# Shaping a minibinder against arsenite methyltransferase

The target is arsenite methyltransferase from Bacillota.

Target sequence: MNINYDKYIKVENDIYKGVEKISVPSSTDIGNEQLDKGLDWLCENTDKLLDFGCGSGSMLFSCALRGVKELIGIDMSDEGIKLCNNRAKLMKLGSYKFIQGTVNELNLIEDNSIDGAILSNVIDNIAPNDSMEVLKQIRRIVKKSGKILIKLNPYIKEDQIKEYNIKTIEGNLLDDGLLLWNQTTEEWRTLLLQYFNEKEYVDVYFKEYDQYNRMFLMINE

Starting binder: MDEKELNKLLQKEIDKVVKKMRKKLKKSSPEEYDKIKKQLYEEALKAFKAIYKAAKEKGAKWTAVRRLADFFMEQARDELDEVKEEFKEKK

Modelled complex:
């Protein structure tokens, strides 16, 4: 099934287009202790890092403040990439390359060339075939023993799908304002283990919306 | 509720805590700035949580609202950091 991403890109663009004030972080504090610890692990001994689905660049800027020197961001949102570049001008640390693109743009990155990668709320927000291609490309480009931080939206139970009138596209592929490949944690683990080794799983609690994200700290072979 | 209205509500809450931070830092030493920032950031988070909960109850799209929420949390941290750095420079 071919998914047209135009309406989802518009959702992201509308967020970033409305930004009135350009600000950048001055500390590593990402606003969540568990995610901060994951980023500490990811960034230790990491010089070159990719964030696929980088949005406004915040995780990369946090990693630059943690000592990562070369930072690559790819995102489908052209307004997001525009914001990344404008924010990068204000950063005093890090060397940045931001690319407006899709999974296809991972082809620009050489085999075994990066120390680590971030997949934060991205592989469950694109079509399953594209998600699996991302995993394949991340496995190719990340060095042996390189680190991958994966974070996923929560699983949505069937009674919640009905209660909130969430549209089903096909099977477990939902439209909840954004595309959502709605798999249980064990289904995601089974898929991810086909590509990477699992170091740790963390239920990341975000008190601001009383919700957990699902974070996998993975190691490339 | 459309995302433009939600953006305005979230930014208004940031503006409130930024104003409070300026008042508090005027009468505080630099050693207290991080604690005050943390307290005011937590105050903004409480307000955001109430707004998101209300939006979800009105049928707002869960995954899309979450994406917006993530952005405004980062905006709050950055704006409070800017005030902190401004007052460090003055003192």
């Amino acid at each position: 099934m071919n998914i047209n991403y135009d309406k989802y890109i518009k959702v992201e663009n509308d967020i970033y287009k409305g930004v009135e004030k350009i600000s950048v972080p001055s500390s590593t504090d990402i606003g969540n202790e568990q995610l901060d610890k994951g980023l500490d692990w990811l960034c230790e001994n990491t010089d070159k890092l990719l964030d696929f689905g980088c949005g406004s660049g915040s995780m990369l800027f946090s990693c630059a403040l943690r000592g990562v020197k070369e930072l690559i961001g790819i995102d489908m949102s052209d307004e997001g990439i525009k914001l990344c570049n404008n924010r990068a001008k204000l950063m005093k640390l890090g060397s940045y390359k931001f690319i407006q693109g899709t999974v296809n743009e991972l082809n620009l990155i050489e085999d075994n060339s990066i120390d680590g990668a971030i997949l934060s709320n991205v592989i469950d927000n694109i079509a399953p075939n594209d998600s699996m291609e991302v995993l394949k490309q991340i496995r190719r480009i990340v060095k042996k023993s390189g680190k991958i931080l994966i974070k996923l939206n929560p699983y949505i139970k069937e009674d919640q799908i009905k209660e909130y009138n969430i549209k089903t596209i096909e099977g477990n592929l939902l439209d909840d304002g954004l595309l959502l490949w709605n798999q249980t944690t064990e289904e995601w683990r089974t898929l991810l283990l086909q590509y990477f080794n699992e170091k740790e799983y963390v239920d990341v609690y975000f008190k601001e919306y009383d919700q957990y994200n699902r974070m996998f700290l993975m190691i490339n072979e | 509720m459309d995302e433009k209205e939600l953006n305005k509500l979230l930014q208004k809450e940031i503006d409130k805590v930024v104003k409070k931070m300026r008042k508090k830092l005027k009468k505080s030493s630099p050693e207290e700035y991080d604690k005050i920032k943390k307290q005011l950031y937590e105050e903004a988070l409480k307000a955001f949580k109430a707004i998101y909960k209300a939006a979800k109850e009105k049928g707002a799209k869960w995954t899309a609202v979450r994406r917006l929420a993530d952005f405004f949390m980062e905006q709050a941290r950055d704006e409070l950091d800017e005030v902190k750095e401004e007052f460090k420079e003055k003192k």

All structures and effects described here are computed by a prediction model, and real binding may differ.

## Helix 2 and the far end of helix 3

Problem: The starting binder is the first reference. Its Tyr52 rests on target Tyr209, Asp78 lies along target Ser23–Pro25 and pairs with Arg87, and Asp81 grazes target Pro25–Ser27. What happens with phenylalanine in place of Tyr52 and glutamate in place of both aspartates?

Solution: Predicted binding is unchanged, and the reference stays. Phe52 has no steady partner, while Glu78 keeps the salt bridge and adds a hydrogen bond to Ser23. Gain and loss may cancel.

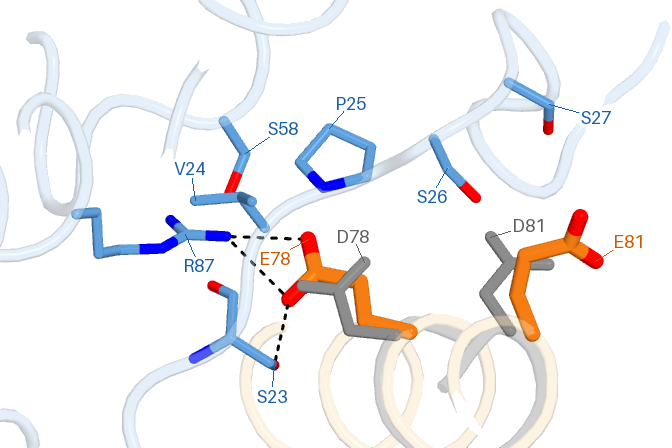
Glutamates in place of Asp78 and Asp81 near target Ser23–Ser27 and Arg87, with old side chains gray, new ones orange and target residues blue. Dashes in these pictures mark polar contacts in a single prediction; the discussion ignores those that don't recur across predictions.

Problem: Lys49, in helix 2, leans on target Glu208. How does serine fare in its place?

Solution: Predicted binding improves, and this mutant becomes the reference. Ser49 keeps the contact and hydrogen-bonds to the Glu208 backbone, while binder Tyr52 gains a bond to target Gln211. A short hydroxyl side chain probably suits this loop better than a flexible lysine.

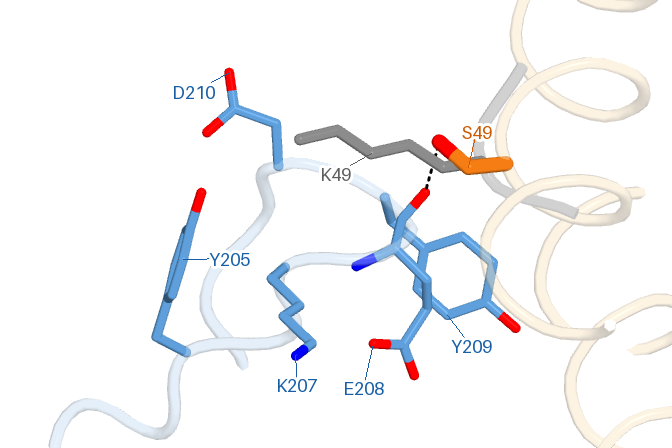
Serine in place of Lys49, beside target Lys207–Tyr209.

Problem: Glu85, late in helix 3, touches target Ser26. What does aspartate do in its place?

Solution: The swap leaves predicted binding unchanged and is not kept. Asp85 hydrogen-bonds to Ser26, but an exposed bond competes with water and may be worth little.

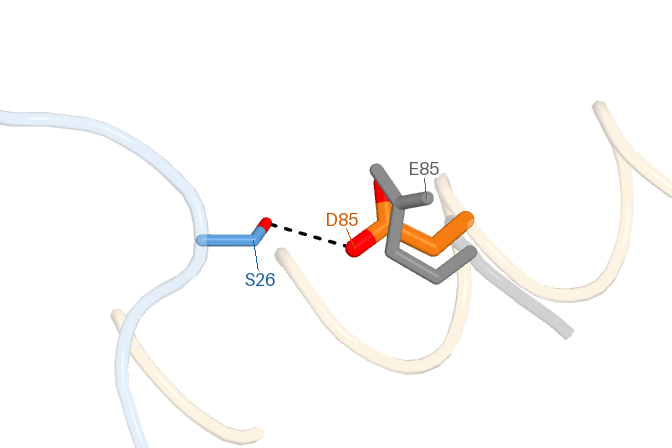
Aspartate in place of Glu85, beside target Ser26.

Problem: Binder Glu42 pairs with target Lys207, and loop residue Lys61 lies against target Asp176 and Gly177. What follows from lysine in place of Glu42, arginine in place of Lys61 and leucine in place of Glu85, the neighbour of target Ser26?

Solution: Predicted binding is reduced, so the reference stands. Arg61 keeps the old contacts and Leu85 only brushes Ser26. Lys42 loses the salt bridge, making charge reversal a plausible cause, though it is not tested alone.

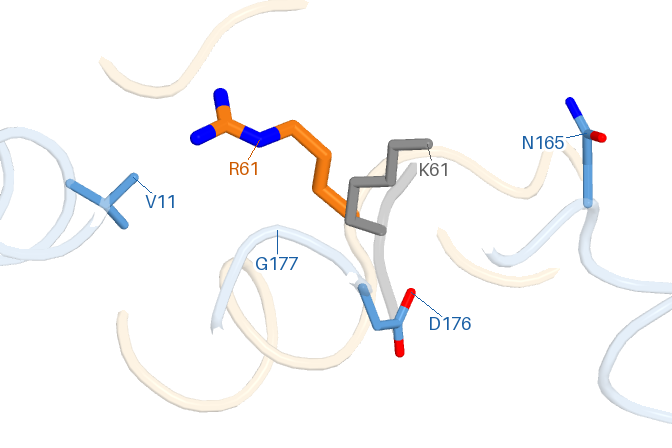
Arginine in place of Lys61, near target Asp176 and Gly177.

## The middle of helix 3

Problem: Binder Glu74 hydrogen-bonds to target Ser56 and Ser58. What is the effect of glutamine in its place?

Solution: The reference stays, with predicted binding unchanged. Gln74 still bonds to Ser58, suggesting that the charge is dispensable.

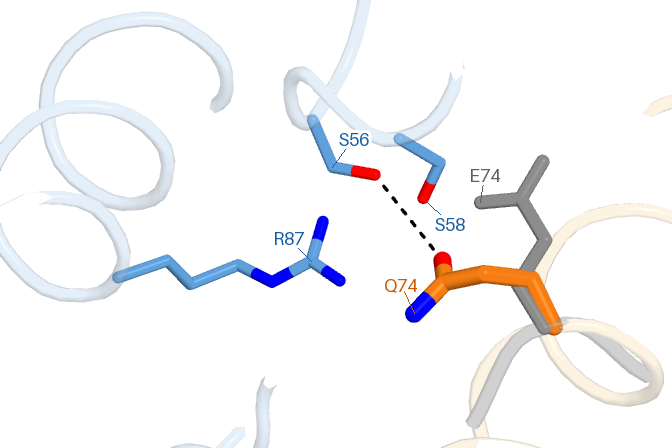
Glutamine in place of Glu74, near target Ser56, Ser58 and Arg87.

Problem: Binder Arg67 pairs with target Glu12, touches Leu178, and hydrogen-bonds to Asn125 and the Asn121 backbone. How does lysine compare in its place?

Solution: Predicted binding holds level, and the swap is dropped. Lys67 keeps the salt bridge and lies against Ile15 and Leu178. The lost asparagine bonds apparently matter little.

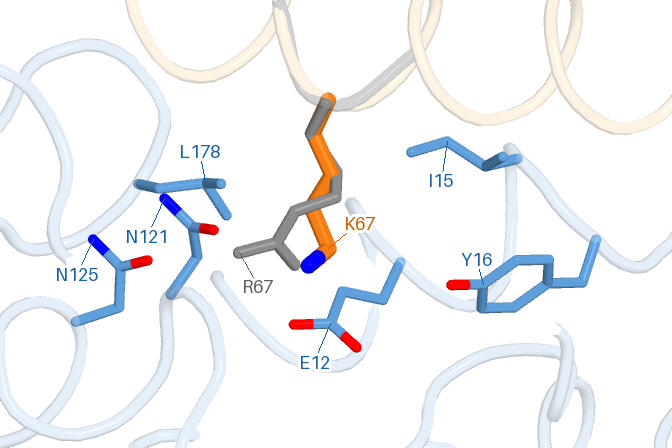
Lysine in place of Arg67, among target Glu12, Ile15, Asn125 and Leu178.

## Helix 2 and the interface rim

Problem: Binder Tyr52 contacts target Tyr209 and Gln211, while Lys84 and Glu85 sit by target Ser26. What comes of valine in place of Tyr52, arginine in place of Lys84 and leucine in place of Glu85?

Solution: Predicted binding is unchanged, and none is kept. Val52 and Leu85 scarcely reach the target. New hydrogen bonds, including one from Arg84 to Ser26, may compensate.

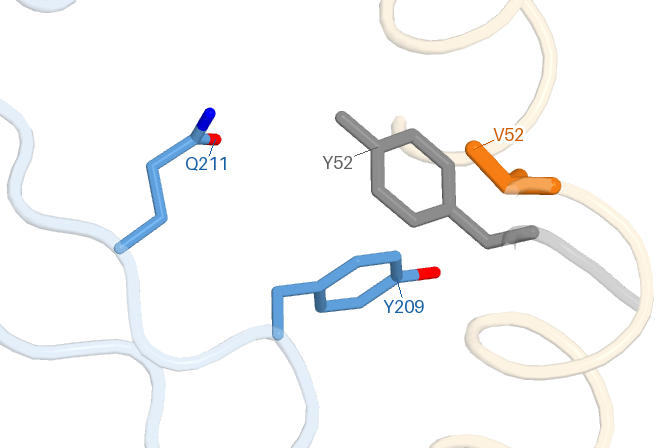
Valine in place of Tyr52, near target Tyr209 and Gln211.

Problem: Lys56, in helix 2, lies against target Tyr164. What does tryptophan do in its place?

Solution: It reduces predicted binding and is discarded. Trp56 finds no lasting contact, and binder Tyr52 loses its bond to target Gln211. The rigid ring may not fit where a slender lysine does.

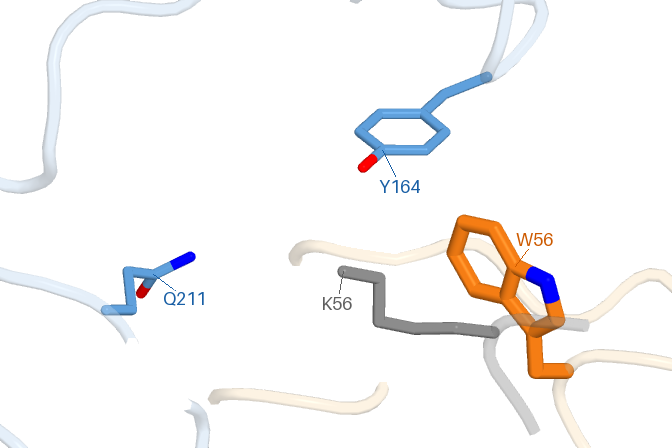
Tryptophan in place of Lys56, near target Tyr164 and Gln211.

Problem: Lys37, in helix 2, only grazes target Ser27. What changes with arginine in its place?

Solution: Predicted binding stays the same, as does the reference. Arg37 forms a salt bridge with target Asp29, perhaps too exposed to help.

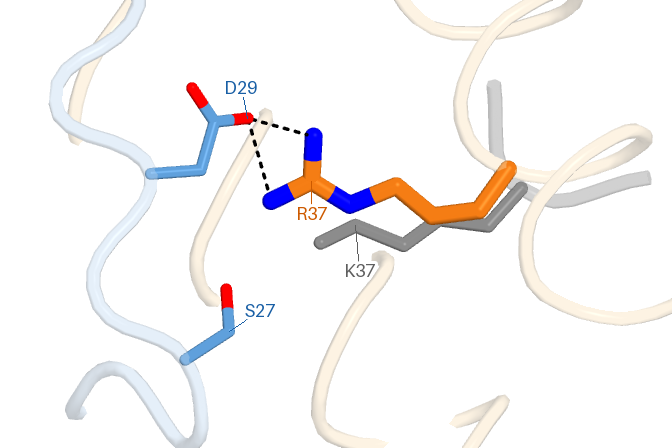
Arginine in place of Lys37, near target Ser27 and Asp29.

## Along the face of helix 3

Problem: Binder Glu3, in helix 1, sits near the like-charged target Asp14. Arg66 rests on target Phe206 and Tyr209 and bonds to Gln211 and Asn213, while Glu82 engages target Lys21 and Ser23. What happens with valine in place of Glu3, glutamine in place of Arg66 and tryptophan in place of Glu82?

Solution: This mutant has reduced predicted binding and is set aside. Val3 meets target Ile15, Trp82 meets Ser23 and Leu90, and Gln66 retains only Tyr209. Lost polar contacts at 66 and 82 probably outweigh the new packing.

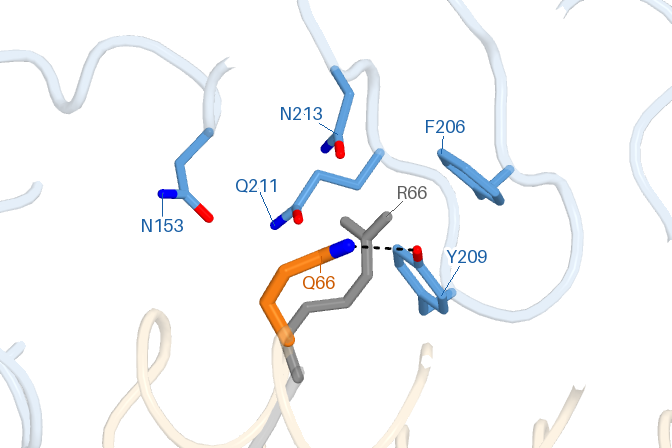
Glutamine in place of Arg66, near target Phe206, Tyr209, Gln211 and Asn213.

Problem: Binder Phe71 nestles among target Ile15, Tyr16, Val19, Ser56 and Leu83. How does isoleucine fare in its place?

Solution: Predicted binding is reduced, and phenylalanine stays. Ile71 reaches only Tyr16, so this largely hydrophobic pocket seems to need a bigger, broader side chain.

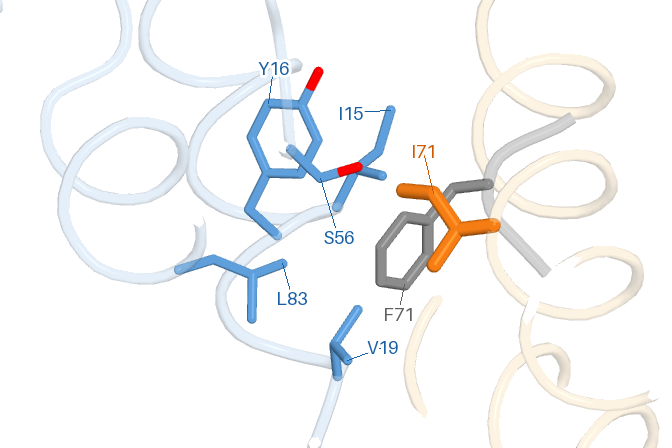
Isoleucine in place of Phe71, among target Ile15, Tyr16, Val19, Ser56 and Leu83.

Problem: Binder Ser49 bonds to the backbone of target Glu208, Arg67 pairs with target Glu12, and Glu74 bonds to target Ser56 and Ser58. What results from tyrosine in place of both Ser49 and Arg67, with asparagine in place of Glu74?

Solution: Predicted binding is greatly reduced, and the reference stands. Tyr49 loses the backbone bond, Tyr67 trades the salt bridge for a hydrogen bond, and Asn74 hardly reaches Ser58. The rings may crowd the interface, but no single swap can be blamed.

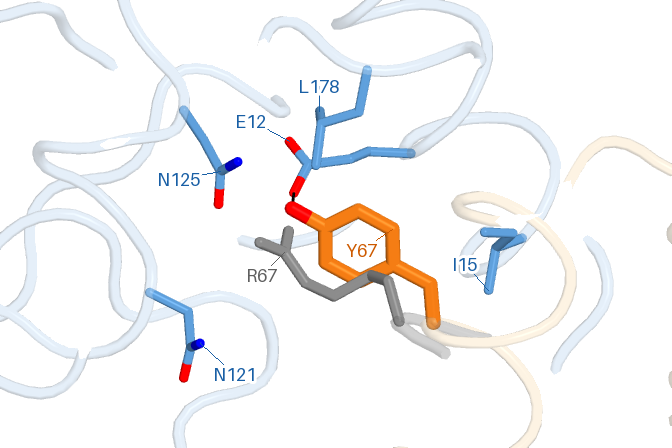
Tyrosine in place of Arg67, near target Glu12, Ile15 and Leu178.

Problem: Binder Glu3 is near target Asp14, Arg77 contacts target Ile30 and Gly31, and Asp78 pairs with target Arg87. What about aspartate in place of Glu3, threonine in place of Arg77 and phenylalanine in place of Asp78?

Solution: Predicted binding is unchanged, so nothing carries forward. Asp3 still faces a like charge, Thr77 lies along target Asp29–Gly31, and Phe78 covers target Ser23–Pro25 and Ser58. Packing may make up for the missing salt bridge.

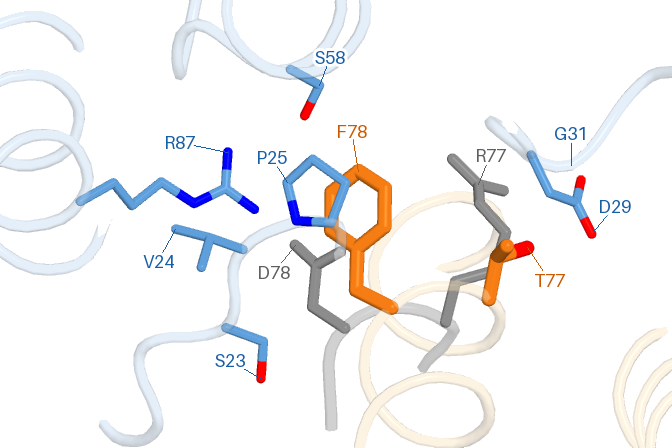
Threonine in place of Arg77 and phenylalanine in place of Asp78, near target Ser23–Pro25, Asp29, Gly31 and Arg87.

Problem: Binder Phe71 fills its pocket, Arg77 bonds to the backbone of target Ile30, and Glu82 pairs with target Lys21. What follows from methionine in place of Phe71, tyrosine in place of Arg77 and tryptophan in place of Glu82?

Solution: The mutant is rejected, with predicted binding sharply reduced. Tyr77 bonds to target Asp29, Trp82 gives up the salt bridge, and Met71 misses target Ser56 and Leu83. An underfilled pocket would echo the isoleucine result, though the other swaps may contribute.

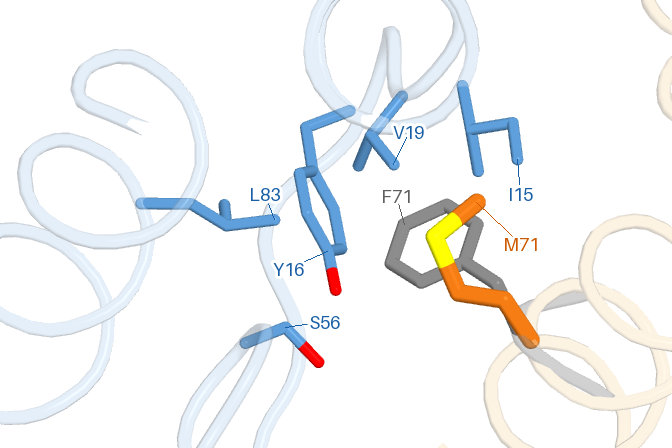
Methionine in place of Phe71, among target Ile15, Tyr16, Val19, Ser56 and Leu83.

## Helix 1 and contacts across helices 2 and 3

Problem: Binder Asn7 brushes target Asp14, Trp62 rests on target Tyr164 and Gln211, and Glu85 touches target Ser26. What happens with lysine in place of Asn7, leucine in place of Trp62 and aspartate in place of Glu85?

Solution: Predicted binding is improved, and all three swaps enter the reference. Lys7 bonds to the backbone of target Asp14, Ile15 and Lys17, plausibly capping a helix end with its positive charge. Leu62 keeps Tyr164, and Asp85 bonds to Ser26. Since Asp85 alone made no difference, the gain probably involves Lys7, Leu62 or both.

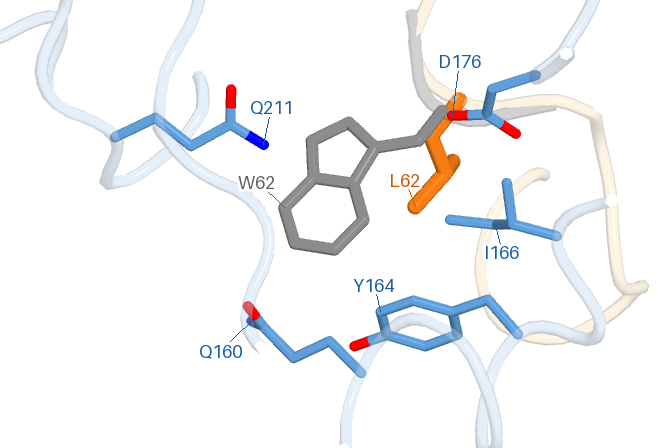
Leucine in place of Trp62, near target Tyr164, Asp176 and Gln211.

Problem: Leu45, in helix 2, lies against target Glu208. How does arginine fare in its place?

Solution: With predicted binding unchanged, leucine stays. Arg45 pairs with Glu208 and bonds to the backbone of target Gly31, but repulsion from target Lys207 and lost packing by binder Met73 may offset this.

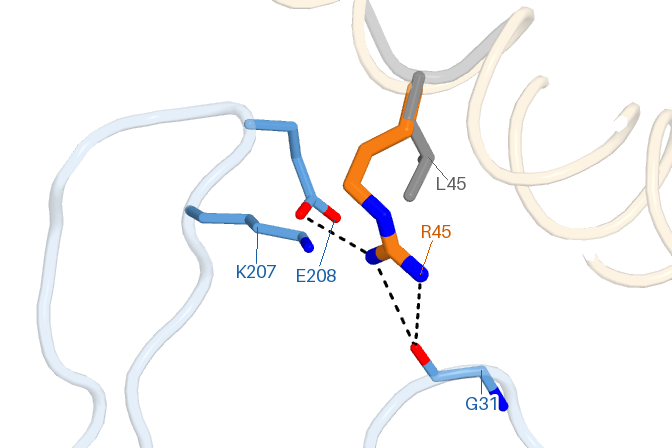
Arginine in place of Leu45, near target Gly31, Lys207 and Glu208.

Problem: Binder Leu45 touches target Glu208, Arg67 now engages target Glu12 and Tyr16, and Glu74 bonds to target Ser56 and Ser58. What comes of methionine in place of Leu45, glutamine in place of Arg67 and aspartate in place of Glu74?

Solution: Predicted binding is again unchanged, and the reference stays. Met45 touches target Lys207 and Glu208, Asp74 holds Ser58, and Gln67 lies against target Ile15 and Leu178. The Glu12 salt bridge appears optional in this combination.

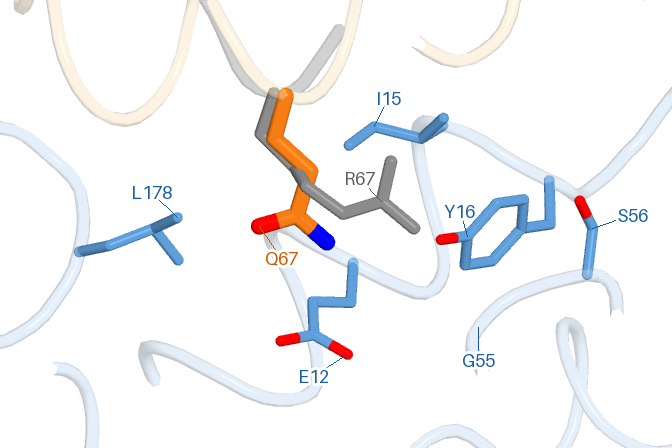
Glutamine in place of Arg67, near target Glu12, Ile15, Tyr16 and Leu178.

Problem: Thr63, early in helix 3, bonds to target Asp176 through both side chain and backbone, and touches Leu178. What does glycine do in its place?

Solution: The swap leaves predicted binding unchanged and is not adopted. Gly63 still holds Asp176, suggesting that the backbone does the main work here.

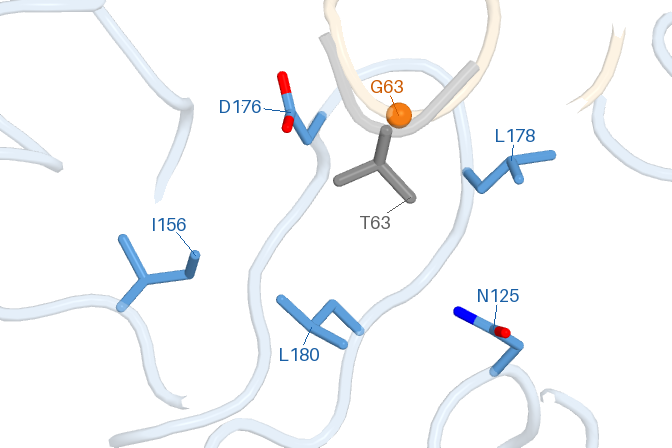
Glycine in place of Thr63, near target Asp176 and Leu178.

## The whole interface

The best design has lysine in place of Asn7, serine in place of Lys49, leucine in place of Trp62 and aspartate in place of Glu85. Its predicted binding is greatly improved over the start, and its modelled interface is confident.

Final binder: MDEKELKKLLQKEIDKVVKKMRKKLKKSSPEEYDKIKKQLYEEALKAFSAIYKAAKEKGAKLTAVRRLADFFMEQARDELDEVKDEFKEKK

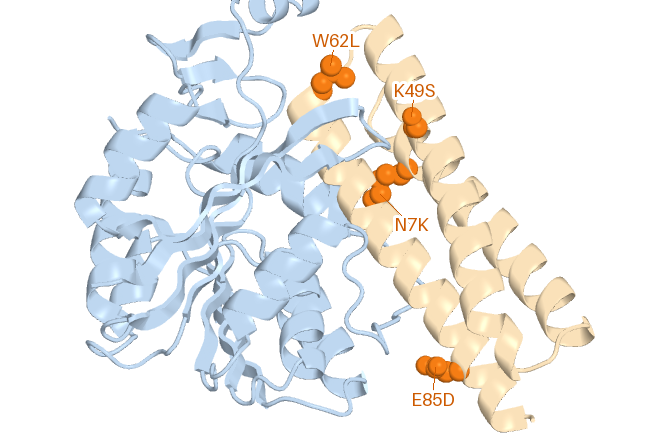
The final complex, with the target pale blue, the binder pale orange and the changed side chains as orange spheres.

The predictions favor phenylalanine at binder position 71, filling the pocket around target Ile15, Tyr16 and Leu83. They also favor serine at 49 against the backbone of target Glu208, lysine at 56 beside target Tyr164, and, as a pair, lysine at 7 and leucine at 62. Binder residues 62–64 hold target Asp176 through their backbone.

On evidence from combined swaps only, Arg66 is worth keeping for the target's Phe206–Asn213 stretch, as are Glu42 and Glu82 opposite target Lys207 and Lys21. Position 67 tolerates arginine, lysine or glutamine, and 74 tolerates glutamate, glutamine or aspartate. Extra salt bridges from 37 or 45 bring no predicted gain. The predictions argue against shrinking Phe71, against tryptophan at 56 and, less certainly, against bulky rings at 49, 67 and 82.